# Design review of a minibinder against YciE

An isoleucine on the surface of a helix marks the middle of this site on the ferritin-like metal-binding protein YciE from Bacteroidota. Around it lie polar and nonpolar side chains, several lysines and a loop bearing two serines. The binder is a helical protein of 87 residues. Every structure and every effect on binding described here is predicted by computation, and none is measured.

Target sequence: MKTLEDLFKYQIKNLFSAETQLLIALQEMAKTINDKKLTKIIENHFDESKKQKSRLEVICREINISPSGKKCLAINGIIKEAEKFIKQAATNEVLDAGLIAIAQSIIHYEISRYGTAVRYAKELGLKEISEKLQETLDEEYNLNITLNKIAENKINRKALDTKK

Starting design: GLSLEEKMKEEIRRRVKELMRKYGRKKGSRVVRAVLVILGLDLSDYLSEEEIDWEALQESDDDFDELFDLAFELSQELSEIIFRYRQ

Backbone model:
Amino acid sequence: MKTLEDLFKYQIKNLFSAETQLLIALQEMAKTINDKKLTKIIENHFDESKKQKSRLEVICREINISPSGKKCLAINGIIKEAEKFIKQAATNEVLDAGLIAIAQSIIHYEISRYGTAVRYAKELGLKEISEKLQETLDEEYNLNITLNKIAENKINRKALDTKK
Amino acid sequence: GLSLEEKMKEEIRRRVKELMRKYGRKKGSRVVRAVLVILGLDLSDYLSEEEIDWEALQESDDDFDELFDLAFELSQELSEIIFRYRQ
């Protein structure tokens, strides 16, 4: 890996792997969630991630690389921790709260990597590609806001419940 | 001869059936369904009604790690096939 273009191509493949892993994980997470509001958010996240992966496929064609490649280790690590947490959670309230935290970890990783990819695309003069990546970045920021709101509400509800 | 789309489907079908034979109908159906949904591919184009374990598709997974690893592997393989045929 010698050039910014090589690094950008590496980043695109890494993101494609991350989106693929996320889509698999979100399908299974949806089966375990108990809060209906959180279930809807995860389902919307799945639908958005499918579009985000599709944008990456278009980008791969434009820069003439295969989307397949090595597994993104960072996302794999977060997902493996999520599975371990799901096996350990004793109550539905703890499970849902922890799944929100895991989802936030995933989203912040994606914000970091898509933000970097947008900057690389701009430096490489890839305007249309940069705009596609920015669209995904904006979607991740919006989802982060939504998850923060539900996380605050879940904390308050649990604090209220523990008084009784 | 076969169109590019038909050749693609045949290659995907081969990979799907190999996975089904190796891991069995129950686990195989769950992995294949998860991956085809991700790729926007119709399950009926690749497996017959008799090959699919419909009951297993409705169950919660009791071995997420193995399901995840197999689904990721298959997704990568099928994405490579799709990329080659849909240029």

That isoleucine, target I24, meets I38 from binder helix 2 and F68 and A71 from binder helix 4. Helix 4 supplies most of the interface, including the phenylalanines at positions 64, 68, 72 and 83. Each design is made from, and compared with, the working design, meaning the best so far.

1. Changing F to V at position 72 and F to L at position 83 reduces predicted binding. Binder F72 rests against target S17, T20, Q21 and K71, and binder F83 against target C60, R61, I65, S66 and P67. Neither replacement keeps a steady contact, and the binder shifts. The smaller side chains probably cannot cover the surfaces the rings reach.

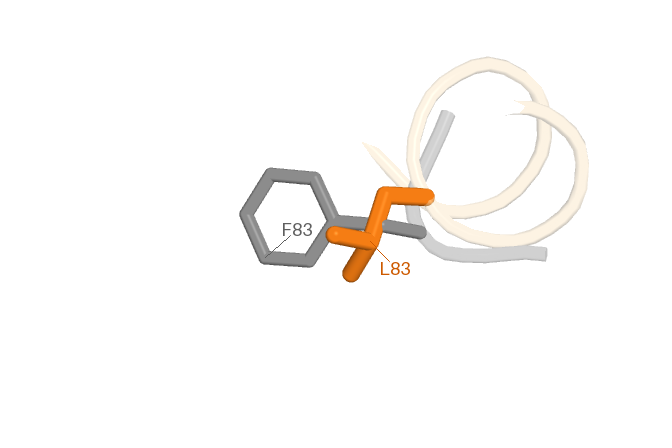
F to L at position 83, with the old binder laid onto the new pose, the old side chain gray and the new orange; target residues, blue in close-ups, are too distant to be drawn. The close-ups each come from a single predicted structure, whose polar contacts are dashed; a bond that most other predictions lack is treated as absent in the text.

2. With D to N at position 65, F to H at position 68 and Q to F at position 87, the design ranks far lower. N65 loses the salt bridge to target K80, while F87 adds contact with target R61. H68 keeps the same target neighbours, Q21, I24 and I79, but its polar ring may suit the isoleucines poorly. The individual effects cannot be separated.

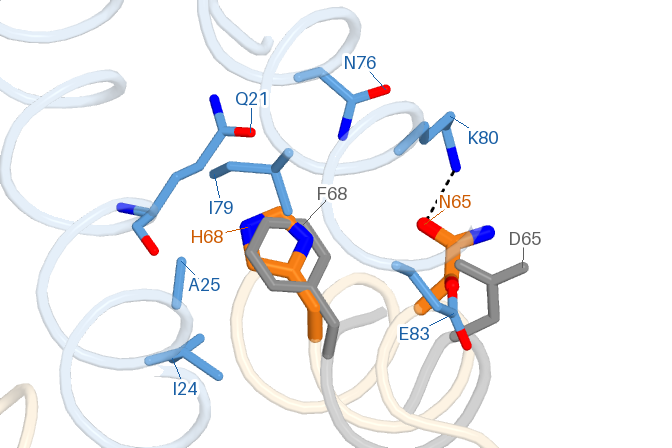
F to H at position 68 and D to N at position 65, with target Q21, I24, I79, K80 and E83.

3. The modelled interaction gets much weaker with S to E at position 79 and F to E at position 83. In the working design, S79 lies against target F16, and F83 covers the patch around target C60 and P67. The variant cannot be placed reliably. Burying new charges against these partly nonpolar surfaces is a plausible cost.

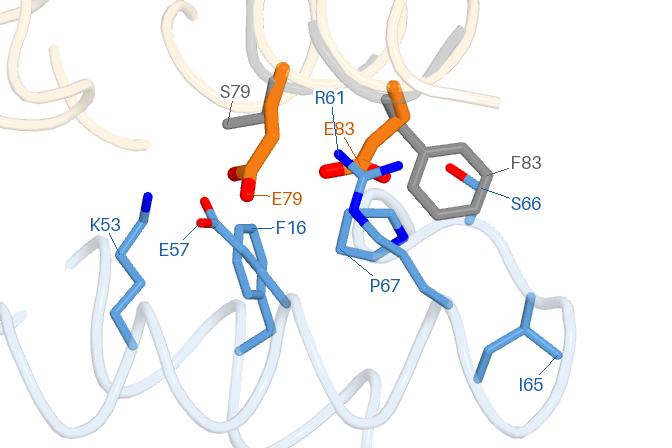
F to E at position 83 and S to E at position 79, laid onto the earlier pose, with target F16, E57, R61 and P67.

4. Combining L to Y at position 57 with F to Q at position 68 is far inferior by the score. Binder L57, in a loop, only grazes target K31, whereas F68 sits against target I24 and I79. No dependable pose emerges, so the lost ring is only the likelier suspect.

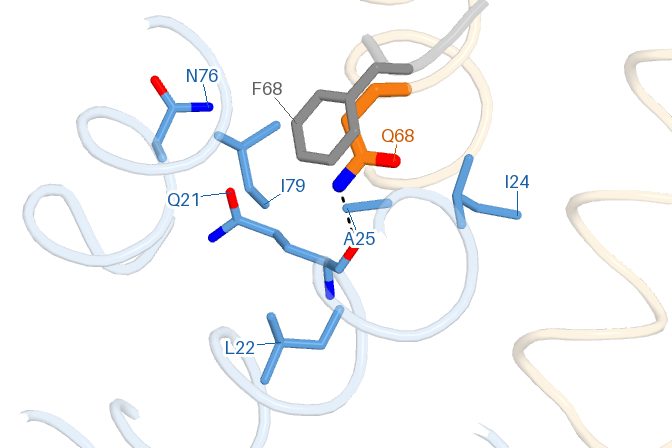
F to Q at position 68, among target Q21, I24, A25 and I79.

5. After A to F at position 34 and D to A at position 65, the modelled interface deteriorates sharply. Binder A34 is close enough to target Q27 for a backbone hydrogen bond, so a ring may crowd it. Alanine at 65 cannot keep the salt bridge to target K80. The variant's placement is too uncertain to check either explanation.

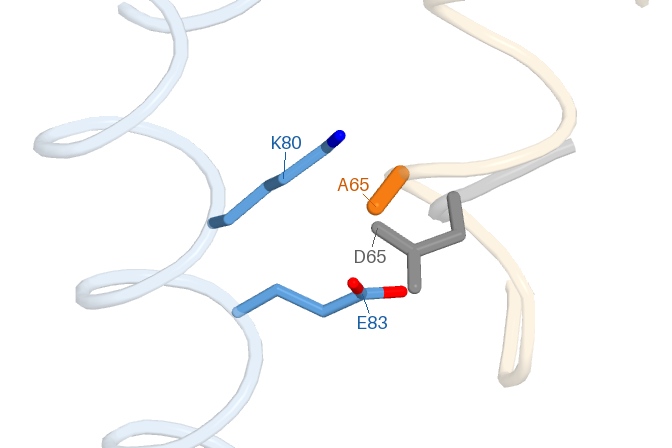
D to A at position 65, beside target K80 and E83.

6. Changing V to I at position 37 and F to W at position 68 greatly reduces predicted binding. Binder V37 touches target F46, and F68 fits among target Q21, I24 and I79. Both replacements remain hydrophobic, yet the binder finds no reliable position, which suggests that shape matters at one or both sites.

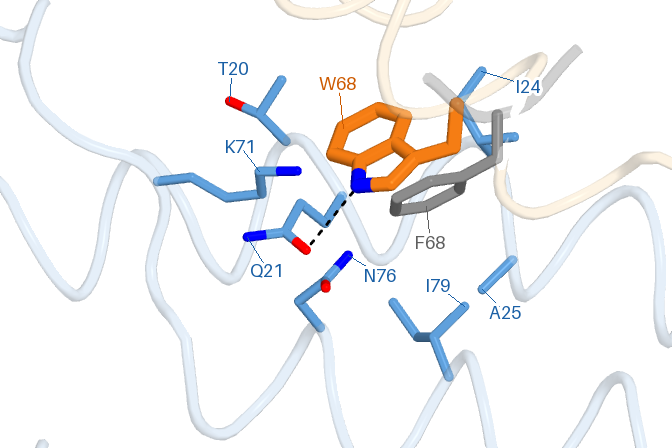
F to W at position 68, with target Q21, I24, N76 and I79.

7. The design with V to S at position 37 and S to Y at position 75 ranks much lower. S37 trades contacts with target F46 and K50 for a hydrogen bond to target Q27. Y75 leans on target T20 and K53, where serine only brushed T20. Elsewhere, binder I38 exchanges target K53 for F46, and binder L67 and F83 lose some packing. The new contacts apparently do not repay the losses.

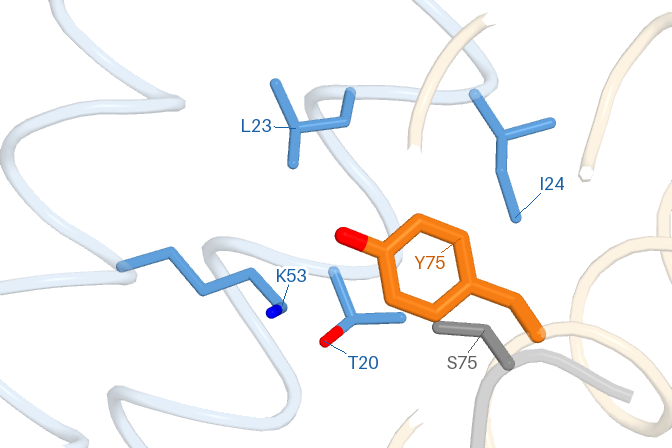
S to Y at position 75, near target T20, L23, I24 and K53.

8. With D to S at position 69 and E to R at position 80, the modelled interaction gets far weaker. Binder D69 forms salt bridges with target K71 and K80, and binder E80 hydrogen-bonds to target S66 and S68. The variant has no trustworthy pose, plausibly because neither serine nor arginine can stand in for a carboxylate.

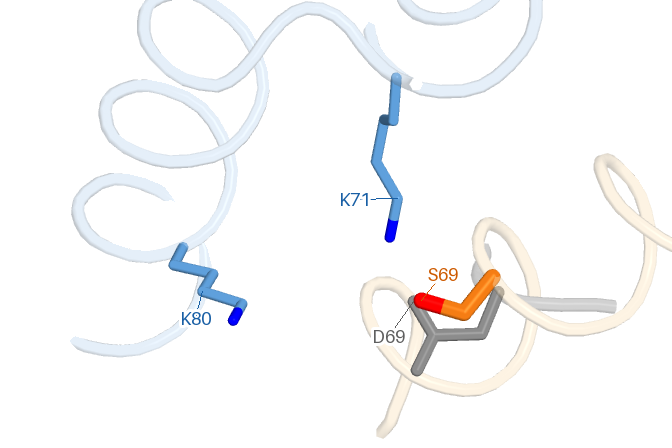
D to S at position 69, with target K71 and K80.

9. Predicted binding is greatly reduced by V to L at position 37 together with E to T at position 80. Leucine may fit differently from valine against target F46, and threonine is probably too short to span target S66 and S68. Without a settled pose, both remain inferences.

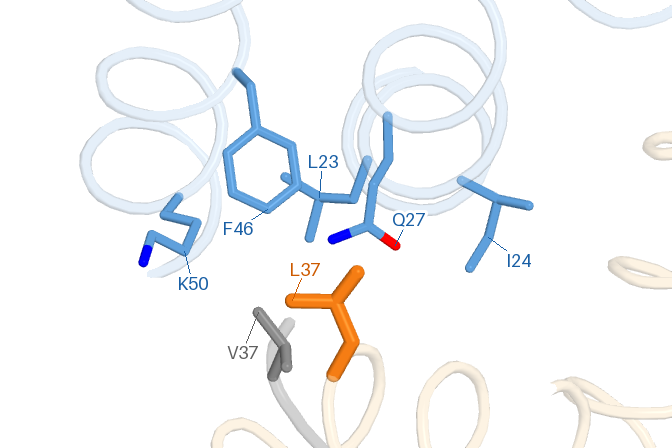
V to L at position 37, among target L23, Q27, F46 and K50.

10. Pairing F to L at position 68 with F to V at position 83 is far inferior by the score. The changes remove the rings lying on target I24 and I79 and around target P67, and the binder's position becomes uncertain. As in design 1, smaller aliphatic side chains seem poor substitutes for phenylalanine.

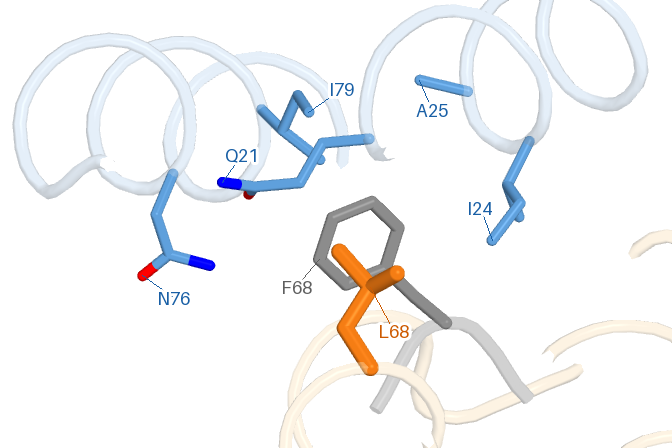
F to L at position 68, with target Q21, I24, A25 and I79.

11. Changing E to V at position 59, Q to E at position 76 and E to R at position 80 makes the modelled interface deteriorate severely. Position 59 skims target K31 either way. E76 hydrogen-bonds to target S68 but loses glutamine's bond to the backbone of target G69, and R80 holds neither target serine. The binder shifts, perhaps because its grip on this loop loosens.

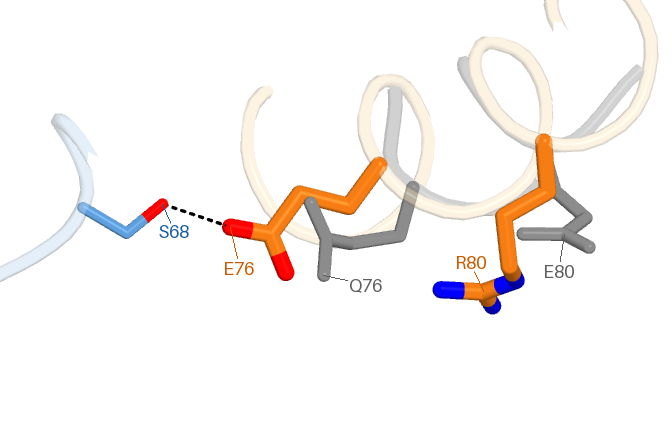
Q to E at position 76 and E to R at position 80, near target S68, with the old binder laid onto the new pose.

12. With K to E at position 17, S to A at position 29 and Q to Y at position 58, predicted binding is improved. None of the old residues touches the target steadily, and of the new ones only Y58 grazes it, at E28. Binder I38 and L67 even lose some packing, so the contacts do not explain the gain. Alanine might stabilize helix 2. All three changes enter the working design.

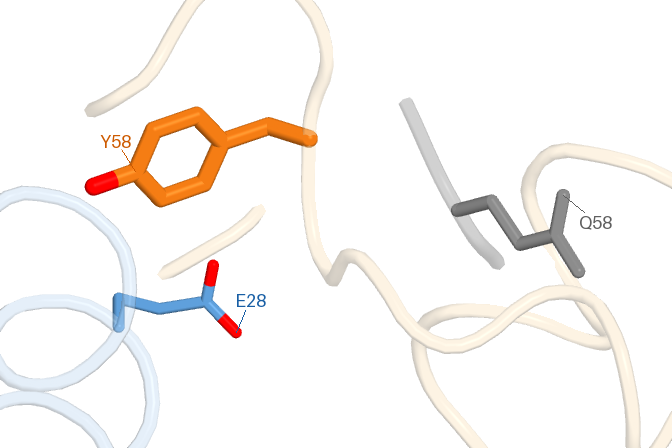
Q to Y at position 58, near target E28, with the old binder laid onto the new pose.

13. The design with A to L at position 34, E to R at position 55 and R to K at position 86 ranks lower. L34 reaches target I24 but gives up the backbone hydrogen bond to target Q27. R55 loses the backbone hydrogen bond to target K31, possibly through charge repulsion. Position 86 stays at the fringe of target R61.

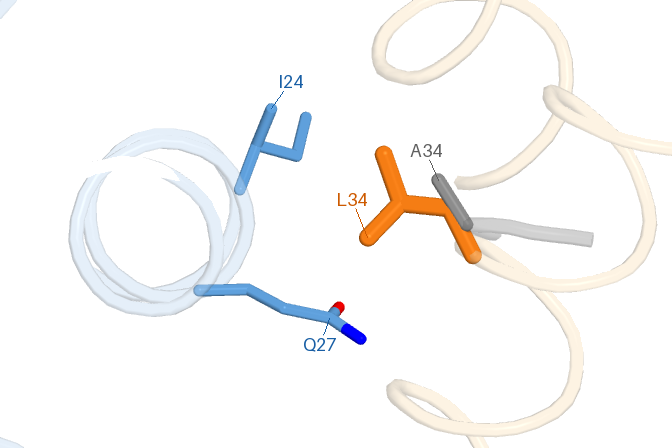
A to L at position 34, beside target I24 and Q27.

14. After F to W at position 72, E to S at position 80 and Q to E at position 87, the modelled interaction gets much weaker. W72 keeps target T20 and gains F16, but leaves S17, Q21 and K71. Binder S80 and E87 make no lasting contact, the pose shifts, and binder F68 loses target I79. Both the bulkier ring and the lost hydrogen bonds at position 80 could contribute.

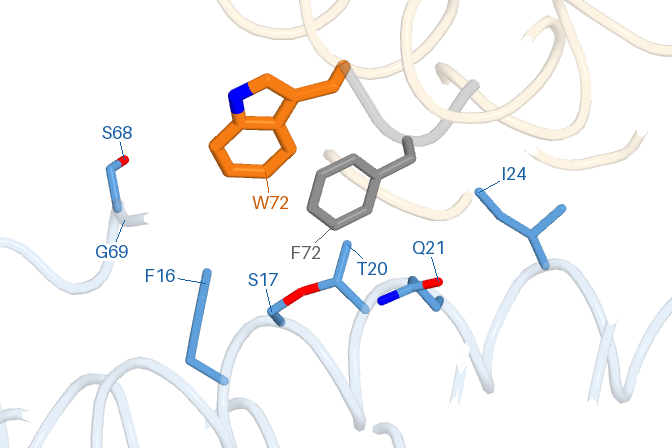
F to W at position 72, with target F16, S17, T20 and Q21.

15. Changing L to P at position 43 and A to S at position 56 improves the modelled interface. Both lie in binder loops: position 43 has no steady target contact, and 56 only brushes target E28 and K31, before and after. Elsewhere, binder D69 gains a hydrogen bond to target N76, though binder R33 approaches the like-charged target K31. The benefit may be indirect, perhaps from proline stiffening its loop. Both changes join the working design.

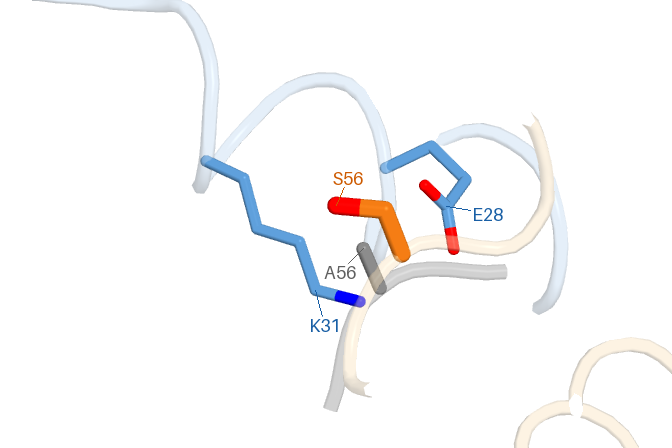
A to S at position 56, near target E28 and K31.

16. Together, D to N at position 62, A to D at position 71 and E to N at position 80 reduce predicted binding. N62 loses a faint contact with target K87, D71 puts a charge against target I24, and N80 bonds to target S68 but no longer S66. Binder L57 also leaves target E28. These costs seem to outweigh new links from binder R30 and S79 to target E28 and K53, respectively.

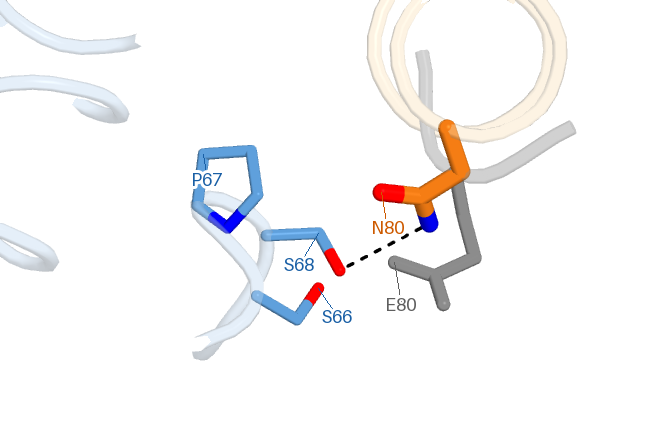
E to N at position 80, with target S66, P67 and S68.

Design 15 is the best overall and ranks far higher than the start. It carries K to E at position 17, S to A at 29, L to P at 43, A to S at 56 and Q to Y at 58. Its interface is predicted with confidence, and in it binder Y58 lies against target E83 and hydrogen-bonds to it.

Final design: GLSLEEKMKEEIRRRVEELMRKYGRKKGARVVRAVLVILGLDPSDYLSEEEIDWESLYESDDDFDELFDLAFELSQELSEIIFRYRQ

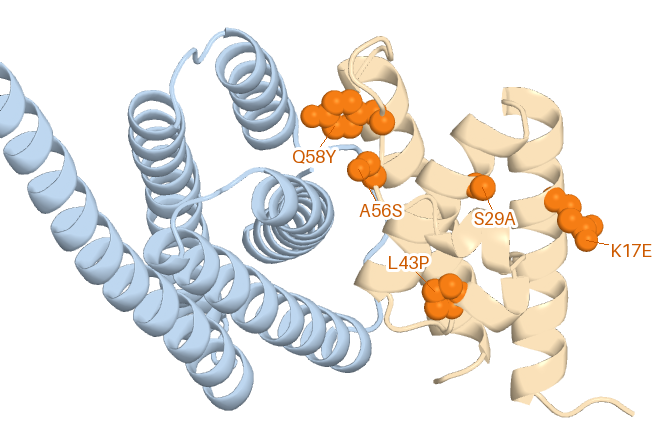
The final complex, with the target pale blue, the binder pale orange and side chains that differ from the start as orange spheres.

The predictions favor a binder helix that lays a row of phenylalanines across this target: F68 on target I24 and I79, F72 by target T20 and Q21, and F83 by target C60, R61 and P67. Binder F64 extends the row over target I79 but is untested. Between the rings, they favor small residues at binder positions 71 and 79, aspartates at 65 and 69 facing the target's lysines, and Q76 and E80 hydrogen-bonding to the target loop from S66 to G69. On helix 2, they favor compact A34 and V37, alongside the untested I38.

Designs that resize the rings, remove those acids or put charge against nonpolar patches all rank lower, although no change is tested alone. The predictions favor keeping that central face intact and varying the loops and scaffold positions around it.